Antibody substitutions against a DUF1573 domain-containing protein

A tyrosine on a beta strand, offering a ring to lean on and a hydroxyl to hydrogen-bond with, marks the site on this DUF1573 domain-containing protein from Sphingobacteriaceae. All structures here are computed, and every verdict on binding is a prediction from a modeled interface, not a measurement.

Target sequence: MKNIILIITFFTILSQQFPTLEFDKKIYDFKKIKPNTTVTATFKLTNKSNKVPLIIYSVSTTCGCTTAKAPKIIKPSQSDFIIIKFDSRGYNGLINKDIVVITNTKNEYDKLTIKGNVSN

Starting antibody variable domains: VH: QVQLQQPGAELVRPGASVKLSCKASGYTSDIYFMNWFKQRPDQGLEWIGRIMPIFGITHYNQKFKDKAILTVDRSSSTAYMQLSSLTSEDSAVYYCTRAEAGVNTITGMAYWGQGTSVTVSS VL: DVVMTQTPLSLPVSLGDQASISCRSSQTLDPFLSAFFLHWYLQKPGQSPKLLIYKASNRASGVPDRFSGSGSGTDFTLKISRVEAEDLGVYFCSQDLISSATFGGGTKLEIK

Here is the predicted structure of the unmutated complex.
């Protein structure tokens, strides 16, 4: 942890290098979602840089119906996961929920989406 | 509830440096950005920069990169901004603000200090 | 460089009036994500700014429901359905990215 902080501070000041983040997918379709349940989507993230750590500053959802779990750091060339849970209580029909992932990449943010249809 | 405490005023001479403090109290996550803003009378808010204490990562407005240095002492929950080579144009109210980060957080700057009035005068 | 343009610069009202304040951002890559970074603040005389609306439309804790925010892309609006005396002050919009944060020039809401 201390070494990662020193490396990031040093290189971002001097070289302005950014990690590259690759997702296995940016949209997850649950298709049918049963009412009054929790469903889970998993997004694989890969840090394509072989030098610069990927730091995840924030994973933000649009409502309390959606929660996220994410790593703080993905080491160079490593992969990890963002896990999104959706609570279908109070929903009926089509849903489309966006998640914003904020990182130390050059573009700063990526959008992930979960979708589905809450029906019996 | 997070509270940010800043000293009320600083009187400094041209050419000097000043180190402004911002002490946080209350229960809080360690995943956040501490931001600094400049506000002169009848003017808007200028963002100076931010620091993420857990990683020591800083971002500066290019206008202020040779004027301001942001640091943090995590053991005392105190953020600092050092302003150097002060001129009359540096006379302003300086705010520290806290934006929560991490997972499932409210964005935006939810917590503001009361501001420190810096007067640069010979 | 992001520029946030607010209109009007001054908005005189009578108590009980509806008020509407516009904010335009110079940057639009994704209309949804622009709204996600768009926030509103109120600065009352002699006080520091306070968060009023976050993510374009969400009221901060303790903010009355007479305040509402809307918009997407480059164009955002703050509305006050019935102005009260405690609503007077300067309203700022902001676009808050990691590498930068930009505030609009402000809109002064005042009694005419």
């Amino acid at each position: 942890m201390k070494n990662i902080i020193l490396i990031i501070t040093f290189f971002t000041i001097l070289s302005q290098q950014f990690p590259t983040l690759e997702f296995d997918k940016k949209i997850y379709d649950f298709k049918k979602i049963k009412p009054n349940t929790t469903v889970t989507a998993t997004f694989k993230l890969t840090n394509k840089s072989n030098k610069v750590p990927l730091i995840i500053y924030s994973v933000s959802t649009t409502c309390g119906c959606t929660t996220a779990k994410a790593p703080k750091i993905i080491k160079p060339s490593q992969s990890d996961f963002i896990i999104i849970k959706f609570d279908s209580r109070g929903y009926n029909g089509l849903i489309n929920k966006d998640i914003v992932v904020i990182t130390n990449t050059k573009n700063e943010y990526d959008k992930l989406t979960i979708k589905g249809n809450v029906s019996n | 509830q997070v509270q940010l405490q800043q000293p009320g005023a600083e009187l400094v001479r041209p050419g000097a440096s000043v180190k402004l403090s911002c002490k946080a109290s209350g229960y809080t996550s360690d995943i956040y950005f501490m931001n600094w803003f400049k506000q002169r009378p009848d003017q808007g808010l200028e963002w100076i920069g931010r620091i993420m204490p857990i990683f020591g990562i800083t971002h500066y407005n290019q206008k202020f990169k040779d004027k301001a240095i942001l640091t943090v002492d995590r053991s005392s929950s105190t953020a600092y901004m050092q302003l150097s080579s002060l001129t009359s144009e540096d006379s302003a109210v300086y705010y520290c603000t806290r934006a929560e980060a991490g997972v499932n957080t409210i964005t935006g700057m939810a917590y503001w200090g009361q501001g420190t009035s810096v007067t640069v005068s010979s | 460089d992001v520029v946030m343009t607010q209109t009007p610069l001054s908005l005189p009202v009578s108590l009980g009036d509806q008020a509407s304040i516009s904010c335009r951002s110079s940057q639009t890559l994704d209309p949804f994500l622009s709204a996600f970074f768009l926030h509103w603040y109120l600065q009352k005389p002699g006080q520091s700014p306070k968060l009023l609306i976050y993510k374009a439309s969400n009221r901060a804790s303790g903010v009355p429901d007479r305040f509402s925010g809307s918009g997407s892309g480059t164009d955002f609006t703050l509305k006050i359905s019935r102005v009260e005396a405690e609503d007077l002050g300067v309203y700022f919009c902001s676009q808050d990215l990691i590498s930068s944060a930009t505030f609009g020039g402000g809109t002064k809401l005042e009694i005419k």

Numbering runs sequentially along each chain, without an antibody scheme. The starting design is the first reference, the running best from which each candidate is made and against which it is judged.

The first candidate changes heavy phenylalanine 55 to valine, heavy glycine 102 to tyrosine and light leucine 29 to tryptophan. Predicted affinity falls sharply, and no reliable pose emerges. In the reference, heavy Gly102 in CDR-H3 hydrogen-bonds through its backbone to target Tyr57, Ser58 and Val59. So close an approach may leave no room for a ring, though shrinking heavy Phe55, which covers target Ile55 and Ile73, could also matter.

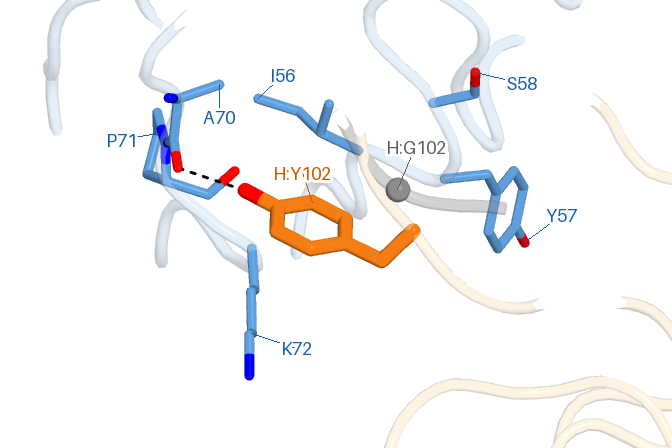
Heavy glycine 102 to tyrosine is shown with the old residue gray, the new orange, and target residues, including Tyr57 and Ser58, blue. Throughout, dashed lines are the polar contacts of just the one model drawn; only those that persist from model to model count as bonds in the text.

Next come heavy isoleucine 54 to threonine, light aspartate 30 to serine and light phenylalanine 36 to tyrosine. Together they are expected to reduce affinity. Light Tyr36 gains hydrogen bonds to target Ser58 and Ser60, but neutral serine cannot keep the salt bridge from light Asp30 to target Lys111. The pose also shifts, and heavy Gly102 loses its bond to target Val59. These losses plausibly outweigh the gains.

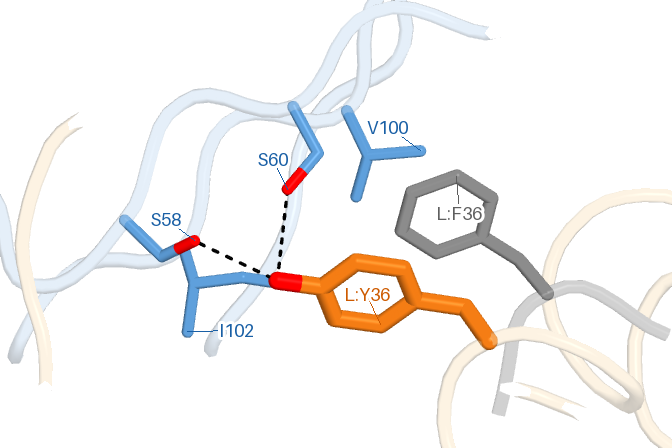
Light phenylalanine 36 to tyrosine appears beside target Ser58, Ser60, Val100 and Ile102.

With light phenylalanine 32 to alanine, leucine 33 to tyrosine and lysine 55 to threonine, the antibody is far less likely to bind, by the model. Its placement becomes uncertain. Light Phe32 in CDR-L1 normally rests on target Thr62, Asp98 and Lys111, and light Leu33 on target Val100, Tyr109 and Lys111. Reshaping both while removing the bond from light Lys55 to the backbone of target Thr61 may take away too much support.

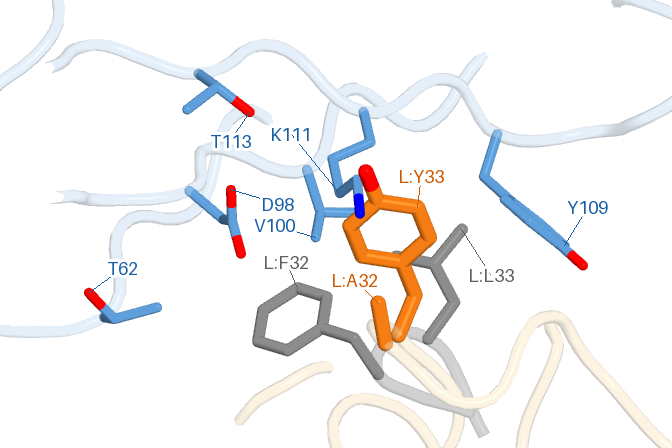
Light leucine 33 to tyrosine and phenylalanine 32 to alanine are overlaid on the reference pose near target Asp98, Val100 and Lys111.

Another light-chain candidate combines phenylalanine 32 to isoleucine, leucine 97 to proline and isoleucine 98 to valine. Predicted affinity drops steeply, with no dependable complex to inspect. In the reference, light Ile98 in CDR-L3 lies against target Tyr57 and Ile102 and bonds through its backbone to target Glu108. A neighboring proline might distort that loop, but no substitution is tested alone.

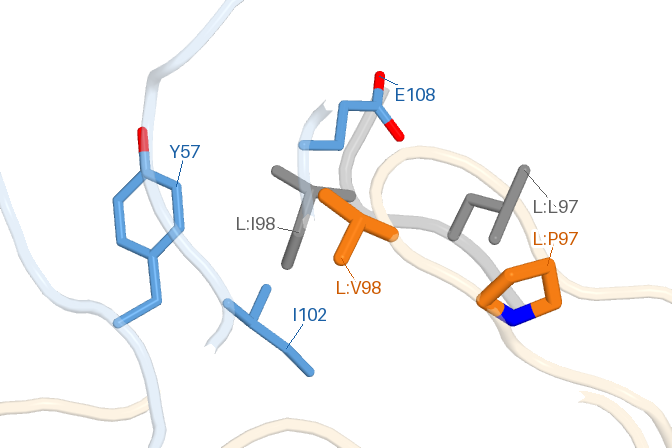
Light isoleucine 98 to valine and leucine 97 to proline are drawn with target Tyr57, Ile102 and Glu108.

Changing heavy phenylalanine 33 to proline, glycine 56 to phenylalanine and glycine 102 to leucine is expected to reduce affinity greatly. The model cannot place this antibody with confidence. Proline removes a CDR-H1 ring that meets target Tyr57, and leucine may crowd the backbone pairing of CDR-H3 with the same strand.

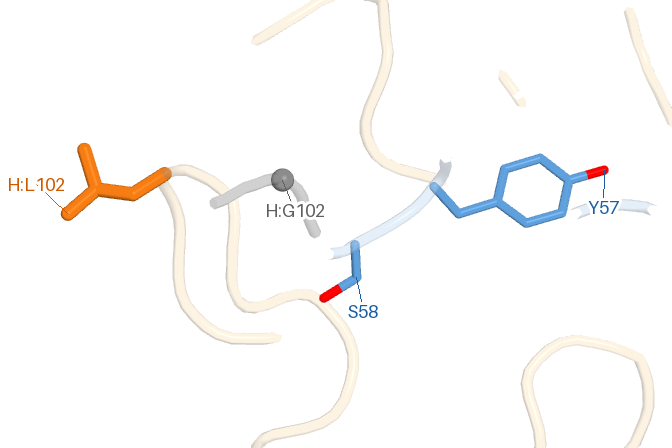
Heavy glycine 102 to leucine is overlaid on the reference pose beside target Tyr57 and Ser58.

The next candidate carries heavy phenylalanine 55 to threonine, heavy threonine 105 to glutamine and light leucine 33 to tyrosine. It is less likely to bind, by the model. Heavy Thr55 keeps contact with target Ile55 but not Ile73. Light Tyr33 preserves the leucine's packing and adds a bond to the backbone of target Lys111, yet that lysine's salt bridge to light Asp30 disappears, possibly a poor exchange.

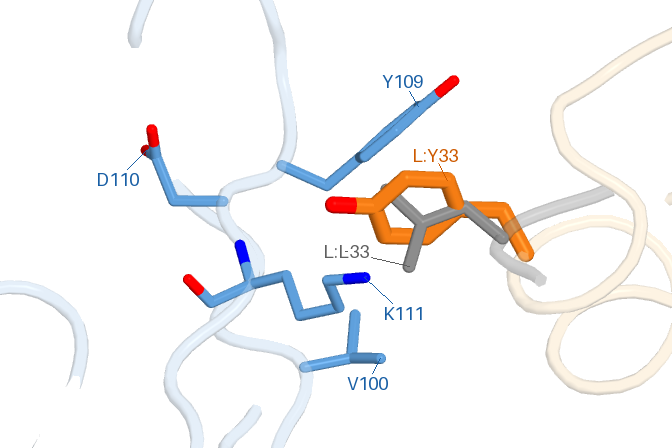
Light leucine 33 to tyrosine sits among target Val100, Tyr109 and Lys111.

When heavy phenylalanine 33 goes to valine, phenylalanine 55 to leucine and valine 103 to methionine, predicted affinity falls. These positions lose touch with target Tyr57, Ile73 and Ala68, respectively, and heavy Gly102 loses its bonds to the strand. New contacts from heavy Asn104 and Ile106 apparently do not compensate. Staying hydrophobic does not guarantee the same fit.

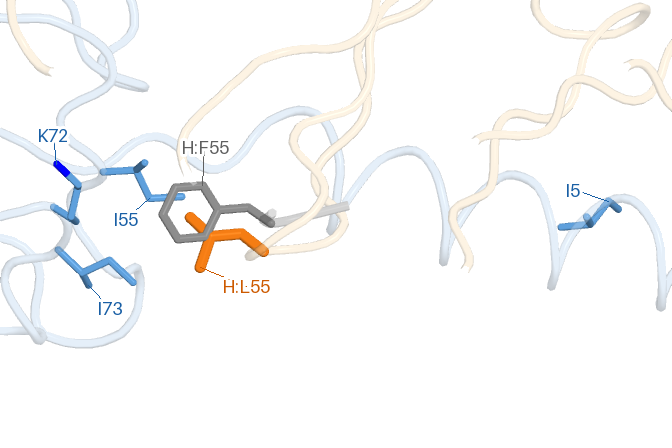
Heavy phenylalanine 55 to leucine is shown with target Ile55, Lys72 and Ile73.

Pairing heavy isoleucine 54 to leucine with light leucine 97 to asparagine is expected to reduce affinity. The original residues only graze target Lys72 and Glu108, respectively, so their own contacts explain little. However, the antibody shifts and heavy Gly102 loses its strand bonds, suggesting that changes at the rim can disturb the center.

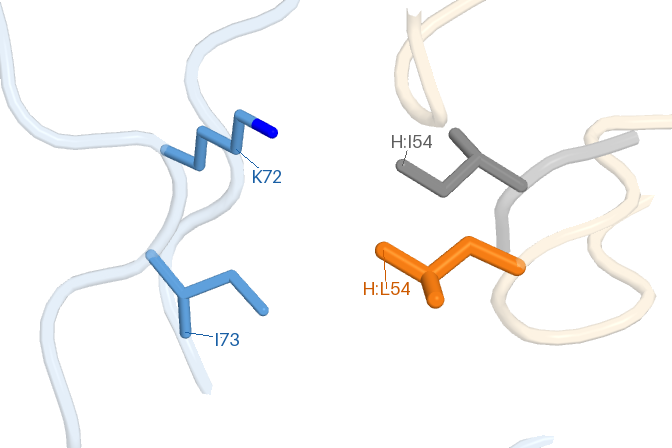
Heavy isoleucine 54 to leucine appears near target Lys72 and Ile73.

Heavy phenylalanine 33 to tyrosine, heavy glycine 102 to aspartate and light phenylalanine 37 to histidine make up the following candidate. By the model it is much less likely to bind, and its pose is unresolved. Aspartate brings bulk and charge to the closely approached strand, while histidine puts a more polar ring where light Phe37 covers target Ile102 and Tyr109. Either could be costly.

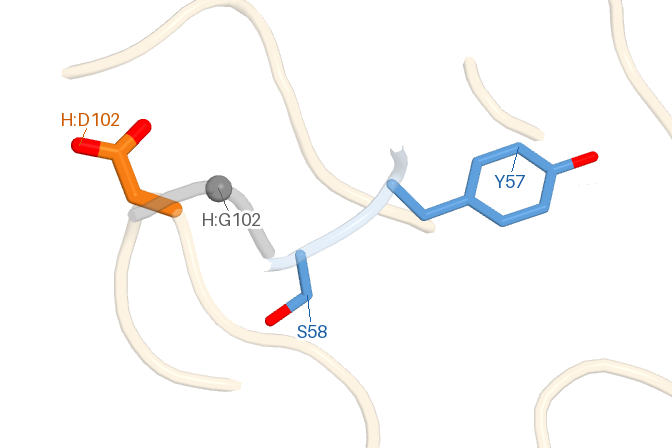
Heavy glycine 102 to aspartate is superimposed on the reference pose by target Tyr57 and Ser58.

Within CDR-H3, heavy glycine 102 to valine joins valine 103 to lysine and asparagine 104 to isoleucine. Predicted affinity falls a long way, leaving no trustworthy pose. In the reference, heavy Asn104 pairs with the backbone of target Val59 and bonds to that of target Ala68. Isoleucine has no side-chain amide to offer, and the three changes probably disrupt the loop's hold on the strand.

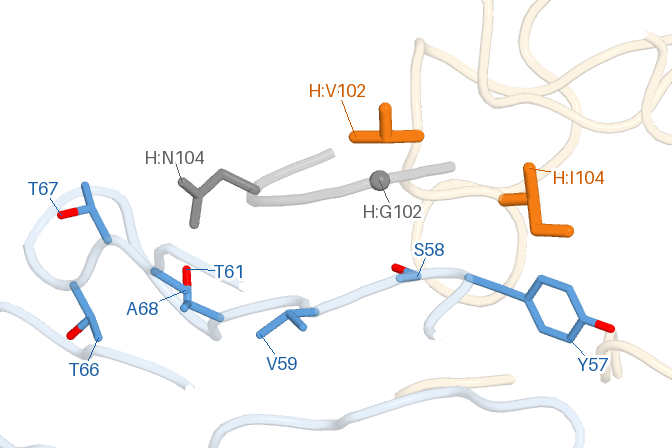
Heavy asparagine 104 to isoleucine and glycine 102 to valine are laid onto the reference pose near target Tyr57, Val59 and Ala68.

Heavy isoleucine 57 to arginine, histidine 59 to tyrosine and threonine 107 to glutamine come next, and are expected to enhance affinity. All three original residues merely brush the target. In CDR-H2, heavy Arg57 now reaches the backbone of target Ser15, Gln16 and Gln17, and heavy Tyr59 bonds to target Tyr57. Heavy Gln107 bonds to target Ser58, which heavy Gly102 releases. Longer polar side chains seem to bridge gaps here, although the credit cannot be divided. This candidate becomes the reference.

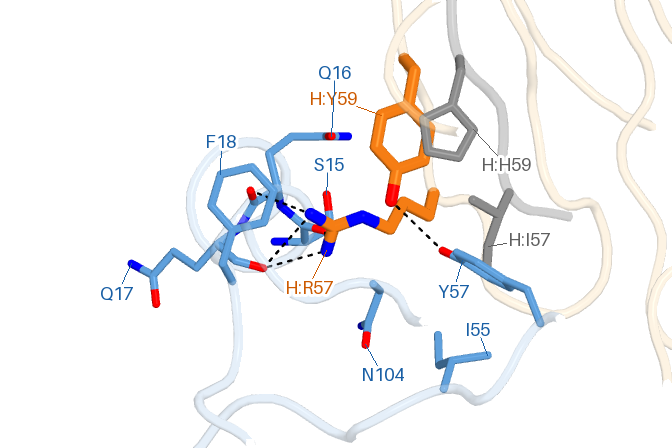
Heavy isoleucine 57 to arginine and histidine 59 to tyrosine are drawn with target Ser15, Gln16, Gln17 and Tyr57.

On that background, heavy isoleucine 106 to tyrosine accompanies light isoleucine 98 to proline. Predicted affinity rises. Light Pro98 still lies against target Tyr57, Ile102 and Glu108 but, lacking an amide hydrogen, gives up the backbone bond to that glutamate. Heavy Tyr106 only skims target Ser58. Elsewhere, light Phe32 gains packing while heavy Arg57 loses bonds. The contacts do not clearly explain the gain, though proline may steady its loop. Both substitutions enter the reference.

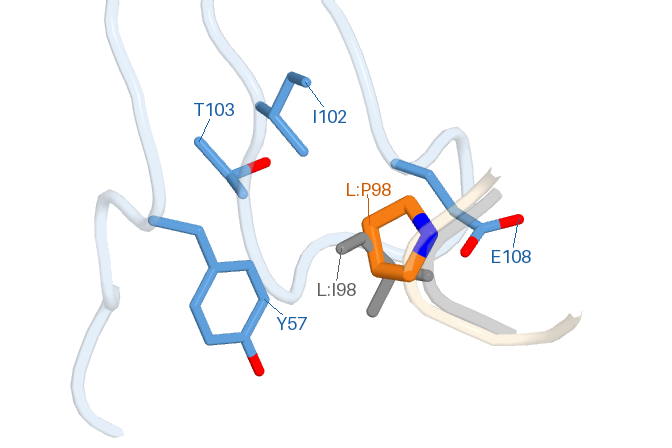
Light isoleucine 98 to proline is shown against target Tyr57, Ile102 and Glu108.

A candidate with heavy phenylalanine 55 to glutamate, heavy threonine 105 to isoleucine and light phenylalanine 32 to isoleucine is more likely to bind, by the model. Heavy Glu55 leaves target Lys72, stays against target Ile55 and hydrogen-bonds to target Tyr57 and Asn104. A carbon stem ending in a carboxylate may suit this mixed surface, a combination that valine, threonine and leucine lack. Heavy Ile105 makes no lasting contact, light Ile32 retains only target Asp98, and heavy Arg57 picks up target Phe18. All three substitutions are carried into the reference.

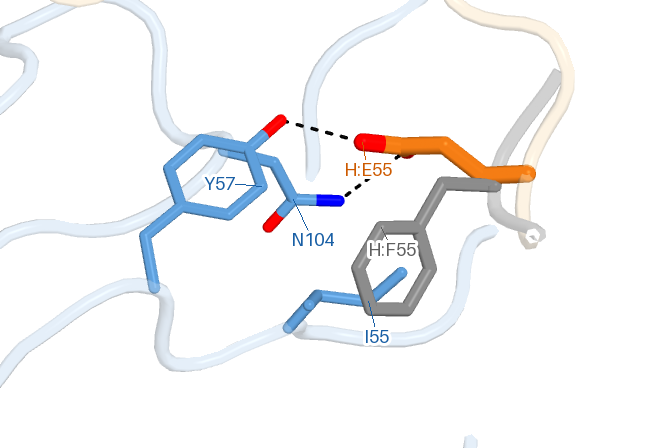
Heavy phenylalanine 55 to glutamate appears with target Ile55, Tyr57 and Asn104, the earlier antibody laid onto the new pose.

Combining heavy glycine 56 to aspartate, heavy alanine 99 to tyrosine and light proline 98 to isoleucine is expected to reduce affinity. Neither heavy position engages the target steadily, before or after. Light Ile98 restores the backbone bond to target Glu108, but neighboring light Leu97 comes away from target Tyr109, hinting at a less favorable loop shape.

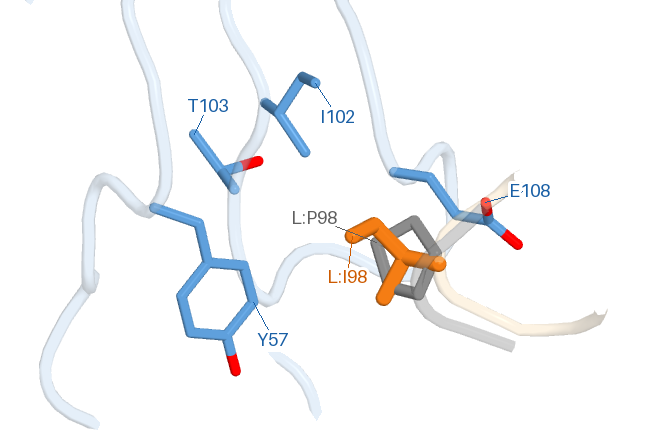
Light proline 98 to isoleucine is drawn beside target Tyr57, Ile102 and Glu108.

With just heavy glycine 56 to aspartate and light proline 98 to isoleucine, predicted affinity also falls below the reference, so heavy Tyr99 is not needed for a decline. Light Ile98 loses target Tyr57, and light Leu97 again leaves target Tyr109. That fits a useful role for proline, but replacing a flexible CDR-H2 glycine could equally be responsible.

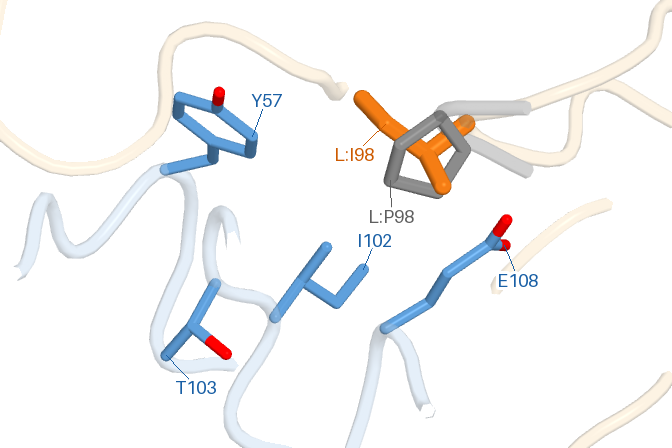
Light proline 98 to isoleucine is shown among target Tyr57, Ile102, Thr103 and Glu108.

The best design is therefore the reference with heavy Glu55, Arg57, Tyr59, Ile105, Tyr106 and Gln107, plus light Ile32 and Pro98. Its interface is confidently modeled, and its predicted affinity is far above that of the start.

Final sequences: VH: QVQLQQPGAELVRPGASVKLSCKASGYTSDIYFMNWFKQRPDQGLEWIGRIMPIEGRTYYNQKFKDKAILTVDRSSSTAYMQLSSLTSEDSAVYYCTRAEAGVNIYQGMAYWGQGTSVTVSS VL: DVVMTQTPLSLPVSLGDQASISCRSSQTLDPILSAFFLHWYLQKPGQSPKLLIYKASNRASGVPDRFSGSGSGTDFTLKISRVEAEDLGVYFCSQDLPSSATFGGGTKLEIK

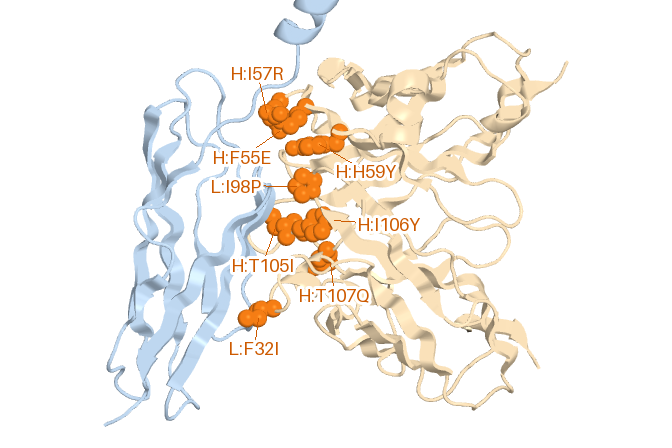
The whole final complex shows the target in pale blue and the antibody in pale orange, with side chains that differ from the start as orange spheres.

The predictions favor a binder that surrounds target Tyr57 with nonpolar side chains, here heavy Ile31, Phe33, Met52 and Ala101 and light Pro98, while heavy Gly102 and Asn104 pair with the backbone of its strand. They favor hydrophobic light Leu33, Phe36 and Phe37 over the patch of target Val100, Ile102 and Tyr109, an acid at light position 30 for target Lys111, and a small hydrogen-bond donor, light Ser99, for target Glu108. In CDR-H2, they lean toward long polar side chains, with heavy Glu55 reaching target Tyr57 and Asn104 and heavy Arg57 reaching the loop around target Gln17.

They argue against enlarging heavy Gly102, giving up the ring of heavy Phe33, or trading the salt bridge and strand pairing for extra hydrogen bonds elsewhere. Because the substitutions come in groups, each of these preferences remains an inference.